Engineer: The target is an FHA domain-containing protein from Actinomycetota.

Target sequence: MSVTAEDPKHDLTSTINLSSLKALSPHVAAIMDSLSEEERSVLAKLPPGSAMLLVVSGPARGSRFLLNIGSTRIGRSPESDIFLDDVTVSRSHAVVEHSVGSNYLVKDVGSLNGTYVDGVVTNERVLSNGSELHIGKYKLVFFINDKNLFAKP

Starting binder: MDIERYVLETAEELEEAYENGEISYEEFKERAKEYADRGLELLEENGLMSKKQAKKDRKKFDKLFKKYANDPELYYDLFENIGSYLYAVVLMNQ

Modelled complex:
Amino acid sequence: MSVTAEDPKHDLTSTINLSSLKALSPHVAAIMDSLSEEERSVLAKLPPGSAMLLVVSGPARGSRFLLNIGSTRIGRSPESDIFLDDVTVSRSHAVVEHSVGSNYLVKDVGSLNGTYVDGVVTNERVLSNGSELHIGKYKLVFFINDKNLFAKP
Amino acid sequence: MDIERYVLETAEELEEAYENGEISYEEFKERAKEYADRGLELLEENGLMSKKQAKKDRKKFDKLFKKYANDPELYYDLFENIGSYLYAVVLMNQ
């Protein structure tokens, strides 16, 4: 990846680095290799200080969900923040929590089919780049650009 | 002013004023709330966020500003998290 220094305060090259993601582990590299060109294009836009879930398997593959500070509800209820409209997903299935100064944490909230992180049924788990969530028929991958948008060099 | 510049420059100016002691913590808190409210308003006006989502985010931010009101370090981090979120909405919903 090329780095531009034209405007350090607004350095757009600080969006997520796909090569650096692949270098994290063989697991993340395999995920990256499985993405379509469109999915890689979406991921490449992830700016500093933000995180998302990308649907990589199941209904609505290619959908992306930007995560906010606080709670993000996942479920089949139309009131969910991430609405996964499939009978294998509980109405209130899981929540992603992001408290200030903390990591992103996924919690199962009493789902029928369970919440899996990296193939392991989980009540609660800290998410990191490449974490795979299975919720019903859906597989979603967590990505974060954890640089500080407002940091001074 | 385009919304991308607003989100970045307004936040940077406010942080600088606070870090340099030019404004008090109480004044920083007021300006942080104004920044978040105006940011959501601009996103909605520019078609980058639906009315429903903007209302949801405003309620969420109001609760968080109250939650951290007595912890200046976490309030400052909250402000930066909000700024980063607003910026992400701009870039990913263009």
């Amino acid at each position: 990846m090329s780095v531009t220094a034209e405007d350090p305060k607004h350095d757009l090259t600080s969006t997520i680095n796909l090569s650096s993601l692949k270098a994290l582990s063989p697991h993340v590299a395999a995920i990256m290799d499985s993405l379509s060109e469109e999915e890689r294009s979406v991921l490449a836009k992830l700016p500093p200080g933000s995180a998302m879930l990308l649907v990589v398997s199941g209904p609505a593959r290619g959908s992306r969900f930007l995560l906010n500070i606080g709670s993000t509800r996942i479920g089949r209820s139309p009131e969910s923040d991430i609405f996964l409209d499939d009978v294998t997903v509980s109405r209130s299935h899981a929540v992603v929590e992001h408290s200030v100064g903390s990591n992103y944490l996924v919690k199962d909230v009493g789902s029928l089919n369970g919440t899996y992180v990296d193939g392991v049924v989980t009540n609660e788990r800290v998410l990191s780049n490449g974490s795979e969530l299975h919720i019903g028929k859906y597989k979603l991958v967590f990505f974060i650009n954890d640089k500080n948008l407002f940091a001074k060099p | 002013m385009d919304i991308e510049r607003y989100v970045l420059e307004t936040a940077e100016e406010l942080e600088e004023a606070y870090e340099n002691g030019e404004i008090s913590y109480e004044e920083f808190k007021e300006r942080a709330k104004e920044y978040a409210d105006r940011g959501l308003e601009l996103l909605e006006e520019n078609g980058l966020m639906s009315k429903k989502q903007a209302k949801k985010d405003r309620k969420k931010f109001d609760k968080l500003f109250k939650k951290y009101a007595n912890d200046p370090e976490l309030y400052y981090d909250l402000f930066e998290n909000i700024g980063s979120y607003l910026y992400a909405v701009v870039l990913m919903n263009q």

Analyst: Every structure and binding outcome here is a computer prediction, not a measurement.

Engineer: What happens with valine in place of both Leu74 and Ser84? These binder residues touch the target's Val100 and Gly49, respectively.

Analyst: That design scores far below the parent sequence. Both contacts persist and Val84 adds the target's Ser50, Leu149 and Phe150, but binder Tyr68 leaves Val100. Neither swap can be blamed individually.

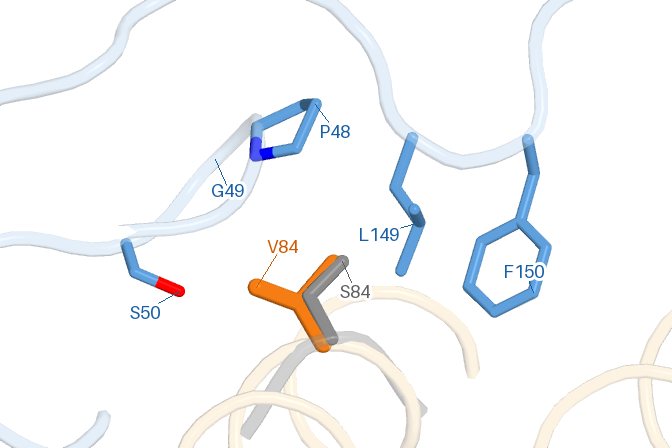
Valine in place of Ser84 near Gly49, Ser50, Leu149 and Phe150, with the old side chain gray, the new one orange and target residues blue. Dashes in these pictures mark polar contacts in a single prediction; the description keeps to bonds found in a majority of the models.

Engineer: And only arginine in place of Leu74, against Val100?

Analyst: Predicted binding is essentially unchanged. Arginine still meets Val100, perhaps through the hydrocarbon part of its side chain.

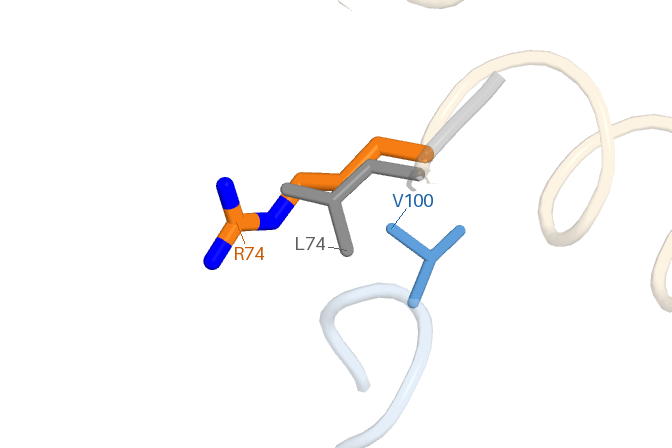
Arginine in place of Leu74, beside the target's Val100.

Engineer: How about tyrosine in place of Phe61, which grazes the target's Asn68 and Ile69?

Analyst: This is predicted to strengthen binding, and the design becomes the parent sequence. Tyr61 rests against both residues and hydrogen-bonds to Asn68, so its hydroxyl probably anchors the ring. Binder Tyr85 also gains the target's Leu67, and Met92 gains Val42 and Leu66.

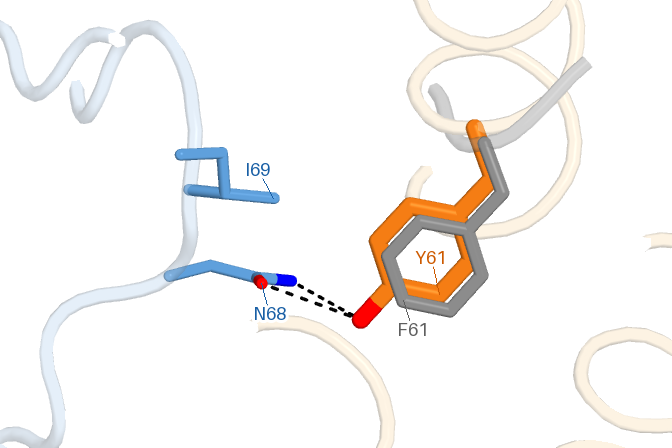
Tyrosine in place of Phe61, with the target's Asn68 and Ile69.

Engineer: Tyr85 lies on the target's Leu66, Leu67 and Asn68, and Leu91 on Pro47. What about isoleucine in place of Tyr85 with serine in place of Leu91?

Analyst: The pair is computed to be unfavorable. Ile85 trades both leucines for Ile69, while Ser91 trades Pro47 for a hydrogen bond to the target's Lys45 backbone. The binder's first helix also loses contacts with Leu149, Phe150 and Lys152. Lost hydrophobic packing may be the cost.

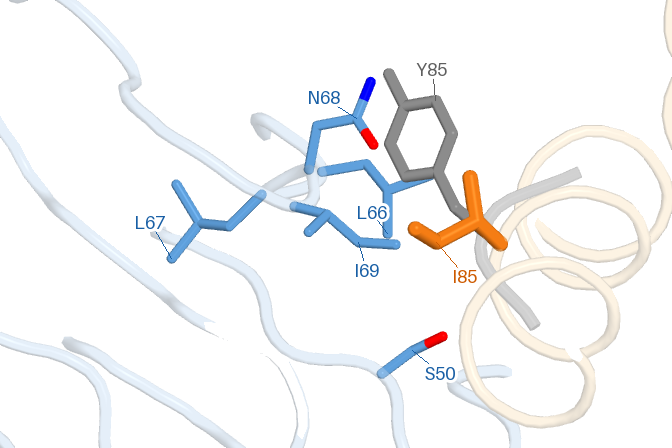
Isoleucine in place of Tyr85, near the target's Leu66, Leu67, Asn68 and Ile69.

Engineer: And isoleucine in place of Tyr85 alone?

Analyst: It also scores below the parent sequence, so the serine isn't needed for a drop. The binder shifts and the same first-helix contacts go. Isoleucine touches Asn68 and Ile69 but apparently cannot cover the leucines as the ring does.

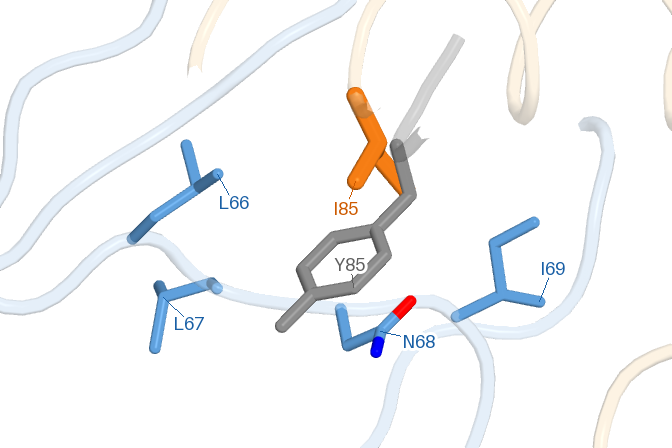
Isoleucine in place of Tyr85, shown with target residues Leu66 through Ile69.

Engineer: What of leucine in place of Asp77, another neighbor of the target's Val100?

Analyst: It is predicted to diminish binding. Leucine still touches Val100, but the binder repositions and its first helix loses Leu149, Phe150 and Lys152. The local contact doesn't explain why.

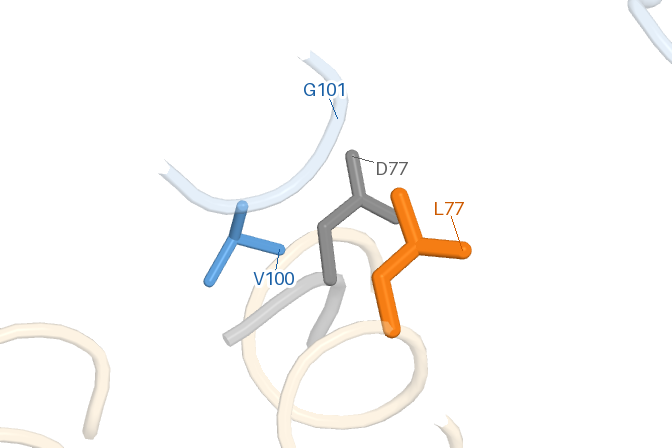
Leucine in place of Asp77, by the target's Val100 and Gly101.

Engineer: Glu19 forms a salt bridge with the target's Lys152. What does glutamine in place of Glu19 do?

Analyst: The design scores level with the parent sequence. Gln19 has no lasting target contact, so the bridge seems dispensable, though new contacts from binder Phe79 and Glu80 might compensate.

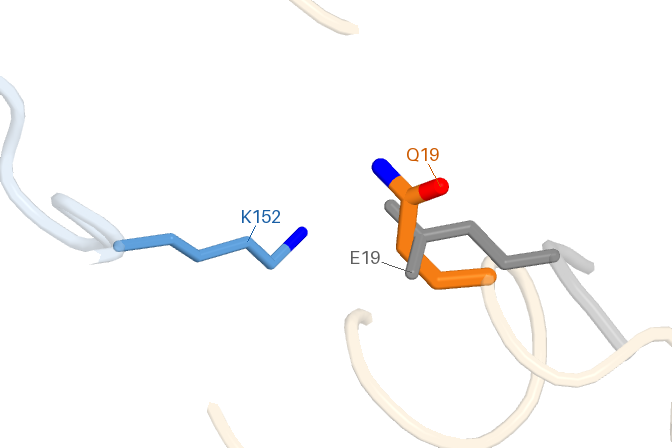
Glutamine in place of Glu19, with the target's Lys152.

Engineer: And proline in place of Asp57, which hydrogen-bonds to the target's Asn68?

Analyst: That is predicted to weaken binding. Proline only brushes Asn68, and binder Tyr85 slips off Leu66. The missing hydrogen bond could be responsible, as could proline's tendency to distort a helix.

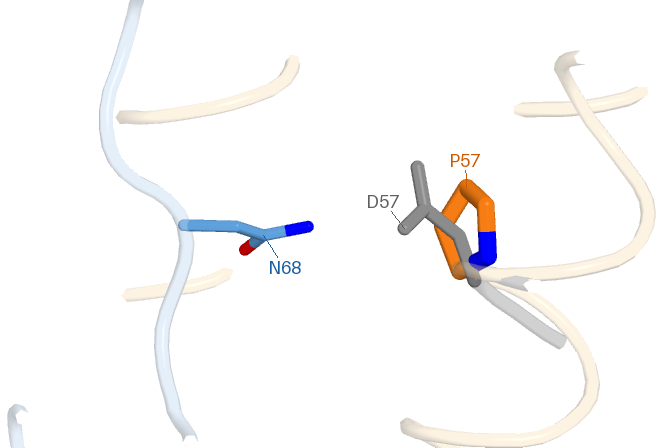
Proline in place of Asp57, next to the target's Asn68.

Engineer: How does arginine in place of Tyr85 fare on that stretch from Leu66 to Asn68?

Analyst: It scores below the parent sequence. Arg85 keeps only Asn68, and binder Tyr61 stops packing against that residue. A flexible, charged chain probably covers the leucines poorly.

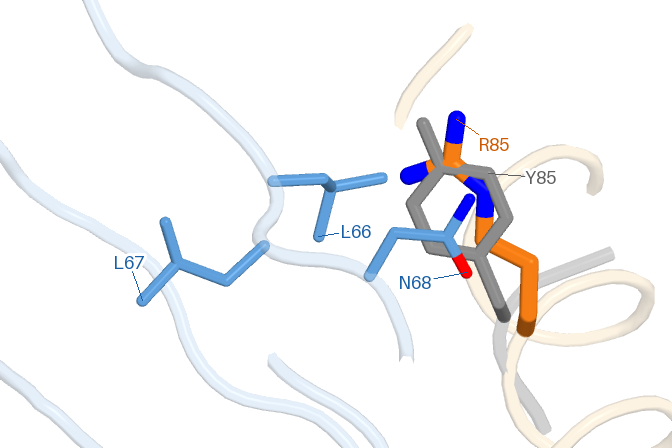
Arginine in place of Tyr85, with the target's Leu66, Leu67 and Asn68.

Engineer: And leucine in place of Tyr85, on the same patch?

Analyst: The swap is computed to be strongly unfavorable. Leu85 retains Leu66 and Asn68 but misses Leu67, while binder Tyr61 loses Ile69, and Leu8 and Tyr87 lose Leu149. Hydrophobicity alone seems insufficient, suggesting that tyrosine's broad ring matters.

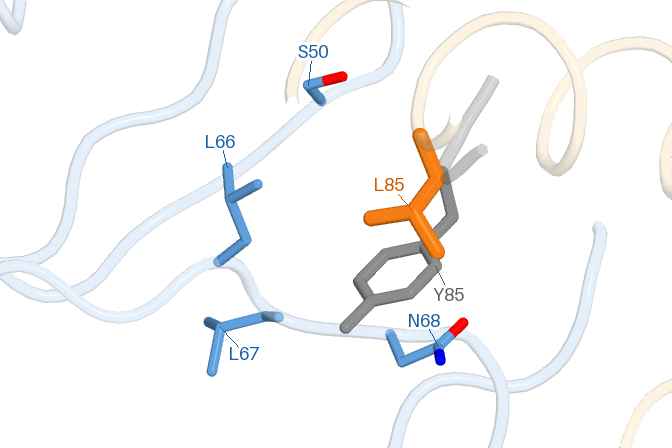
Leucine in place of Tyr85, near the target's Ser50, Leu66, Leu67 and Asn68.

Engineer: What about serine in place of Glu12, which just skims the target's Phe150?

Analyst: Predicted binding holds steady. Serine's contact is equally faint, so this position probably contributes little.

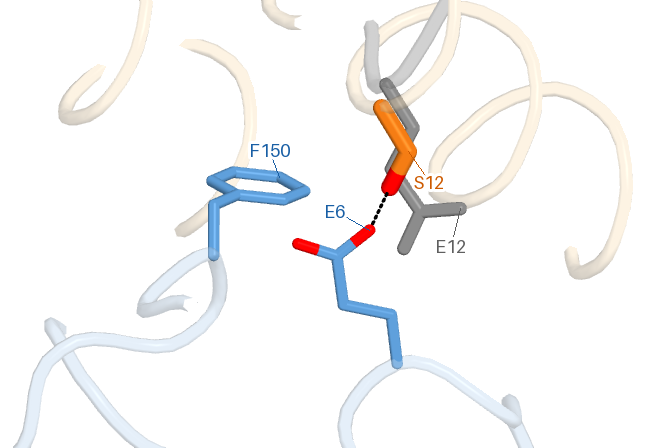
Serine in place of Glu12, with the target's Glu6 and Phe150.

Engineer: Take threonine in place of Ser84, on the target's Gly49, with isoleucine in place of Leu91, on Pro47.

Analyst: Together they are predicted to boost binding, giving a new parent sequence. Each keeps its partner, so the contacts don't explain the gain. The branched side chains may fit more snugly, but neither swap can take individual credit.

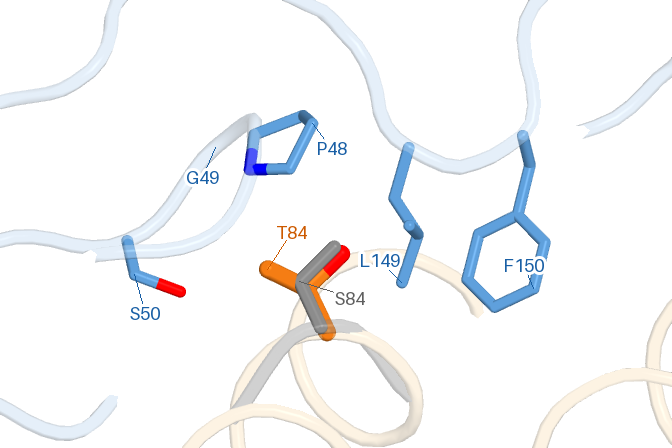
Threonine in place of Ser84, among the target's Pro48, Gly49, Ser50, Leu149 and Phe150.

Engineer: Glu12 now has a salt bridge to the target's Lys9, while Glu16 has no stable partner. What about aspartate in place of Glu12 and phenylalanine in place of Glu16?

Analyst: The design scores about the same, so the parent sequence stays. Asp12 loses the bridge and approaches the target's like-charged Asp7, but hydrogen-bonds to His10, possibly an even trade. Phe16 finds no partner.

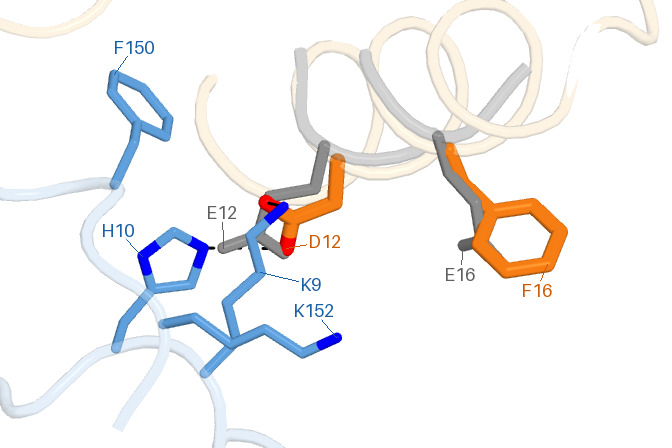
Aspartate in place of Glu12 and phenylalanine in place of Glu16, with the target's Lys9, His10, Phe150 and Lys152.

Engineer: And tyrosine in place of Glu19, the partner of the target's Lys152?

Analyst: There is no real change in predicted binding. Tyr19 settles against the target's Pro153, and binder Asp77 pairs with Lys152 instead. Again Glu19 looks replaceable.

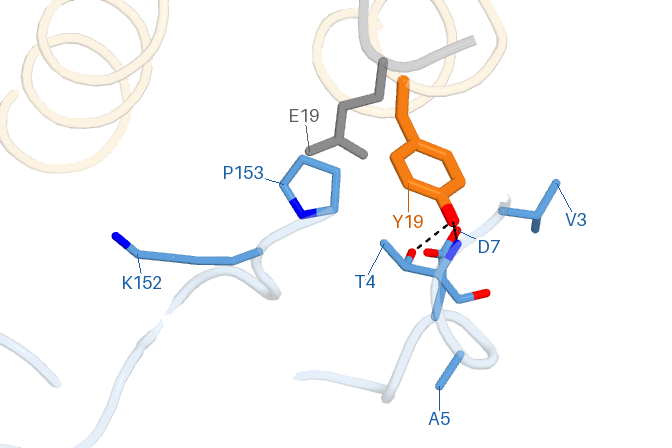
Tyrosine in place of Glu19, near the target's Asp7, Lys152 and Pro153.

Engineer: Consider glycine in place of Glu15, which grazes the target's Phe150, and arginine in place of Lys56, which sits near Arg73, bridges to Asp81 and hydrogen-bonds to the Glu79 backbone.

Analyst: The combination is computed to be neutral. Gly15 makes no steady contact. Arg56 loses the backbone bond and remains near the like-charged Arg73, but keeps the Asp81 bridge, so a positive charge may suffice.

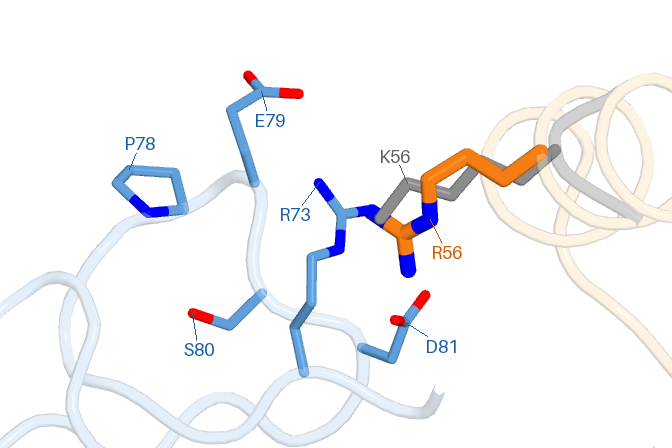
Arginine in place of Lys56, with the target's Arg73, Glu79 and Asp81.

Engineer: What about serine in place of Leu8, which lies against the target's His10 and Leu149, plus tryptophan in place of Glu15, by Phe150?

Analyst: Those swaps are predicted to weaken binding. Trp15 contacts the target's Leu12, which Ser8 only brushes. Binder Ala11 and Glu80 lose Phe150, and Tyr87 loses Leu149. Disrupting that hydrophobic cluster is a plausible cause, though either swap could be responsible.

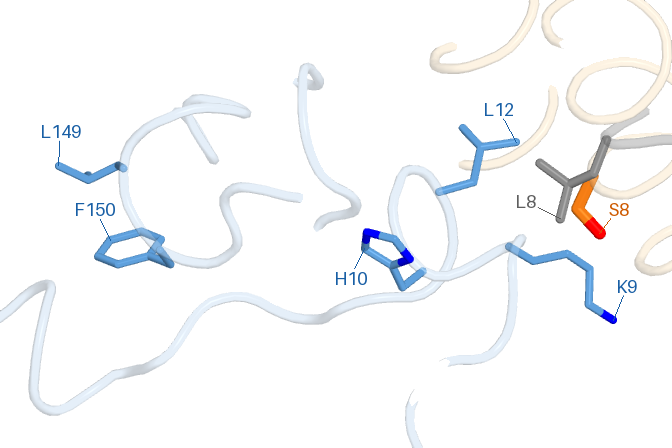
Serine in place of Leu8, near the target's His10, Leu12, Leu149 and Phe150.

Engineer: Which design comes out best overall?

Analyst: The one with tyrosine in place of Phe61, threonine in place of Ser84 and isoleucine in place of Leu91. It scores above the starting binder, and its interface is predicted with confidence.

Final sequence: MDIERYVLETAEELEEAYENGEISYEEFKERAKEYADRGLELLEENGLMSKKQAKKDRKKYDKLFKKYANDPELYYDLFENIGTYLYAVVIMNQ

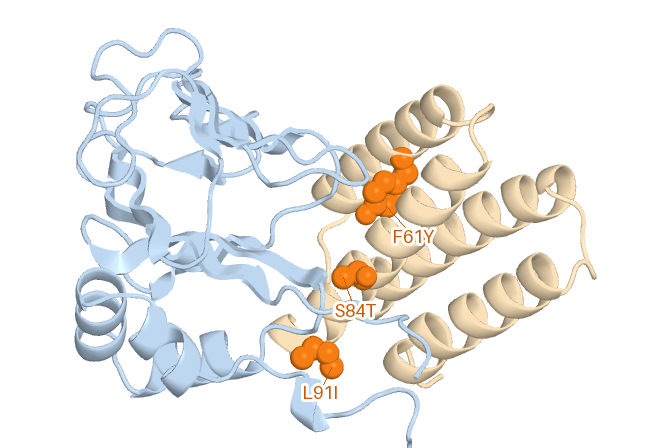
The final complex, with the target pale blue, the binder pale orange and side chains that differ from the start as orange spheres.

Engineer: So what does this target want from a binder?

Analyst: The predictions favor tyrosines at binder positions 61 and 85, covering the target's Leu66 through Ile69, with Tyr61 and Asp57 hydrogen-bonding to Asn68. They favor Thr84 and Ile91 as a pair, a small polar side chain at the target's Gly49 and a hydrophobic one at Pro47. The best model also holds binder Leu8, Ala11 and Tyr87 against the Leu149 and Phe150 patch, and a positive charge at binder position 56 against Asp81. Binder positions 12, 16 and 19 look tolerant, and 74 accepts arginine.

The predictions argue against isoleucine, leucine or arginine at 85, proline at 57 and leucine at 77. They also disfavor valines at 74 and 84 together, and Ser8 combined with Trp15.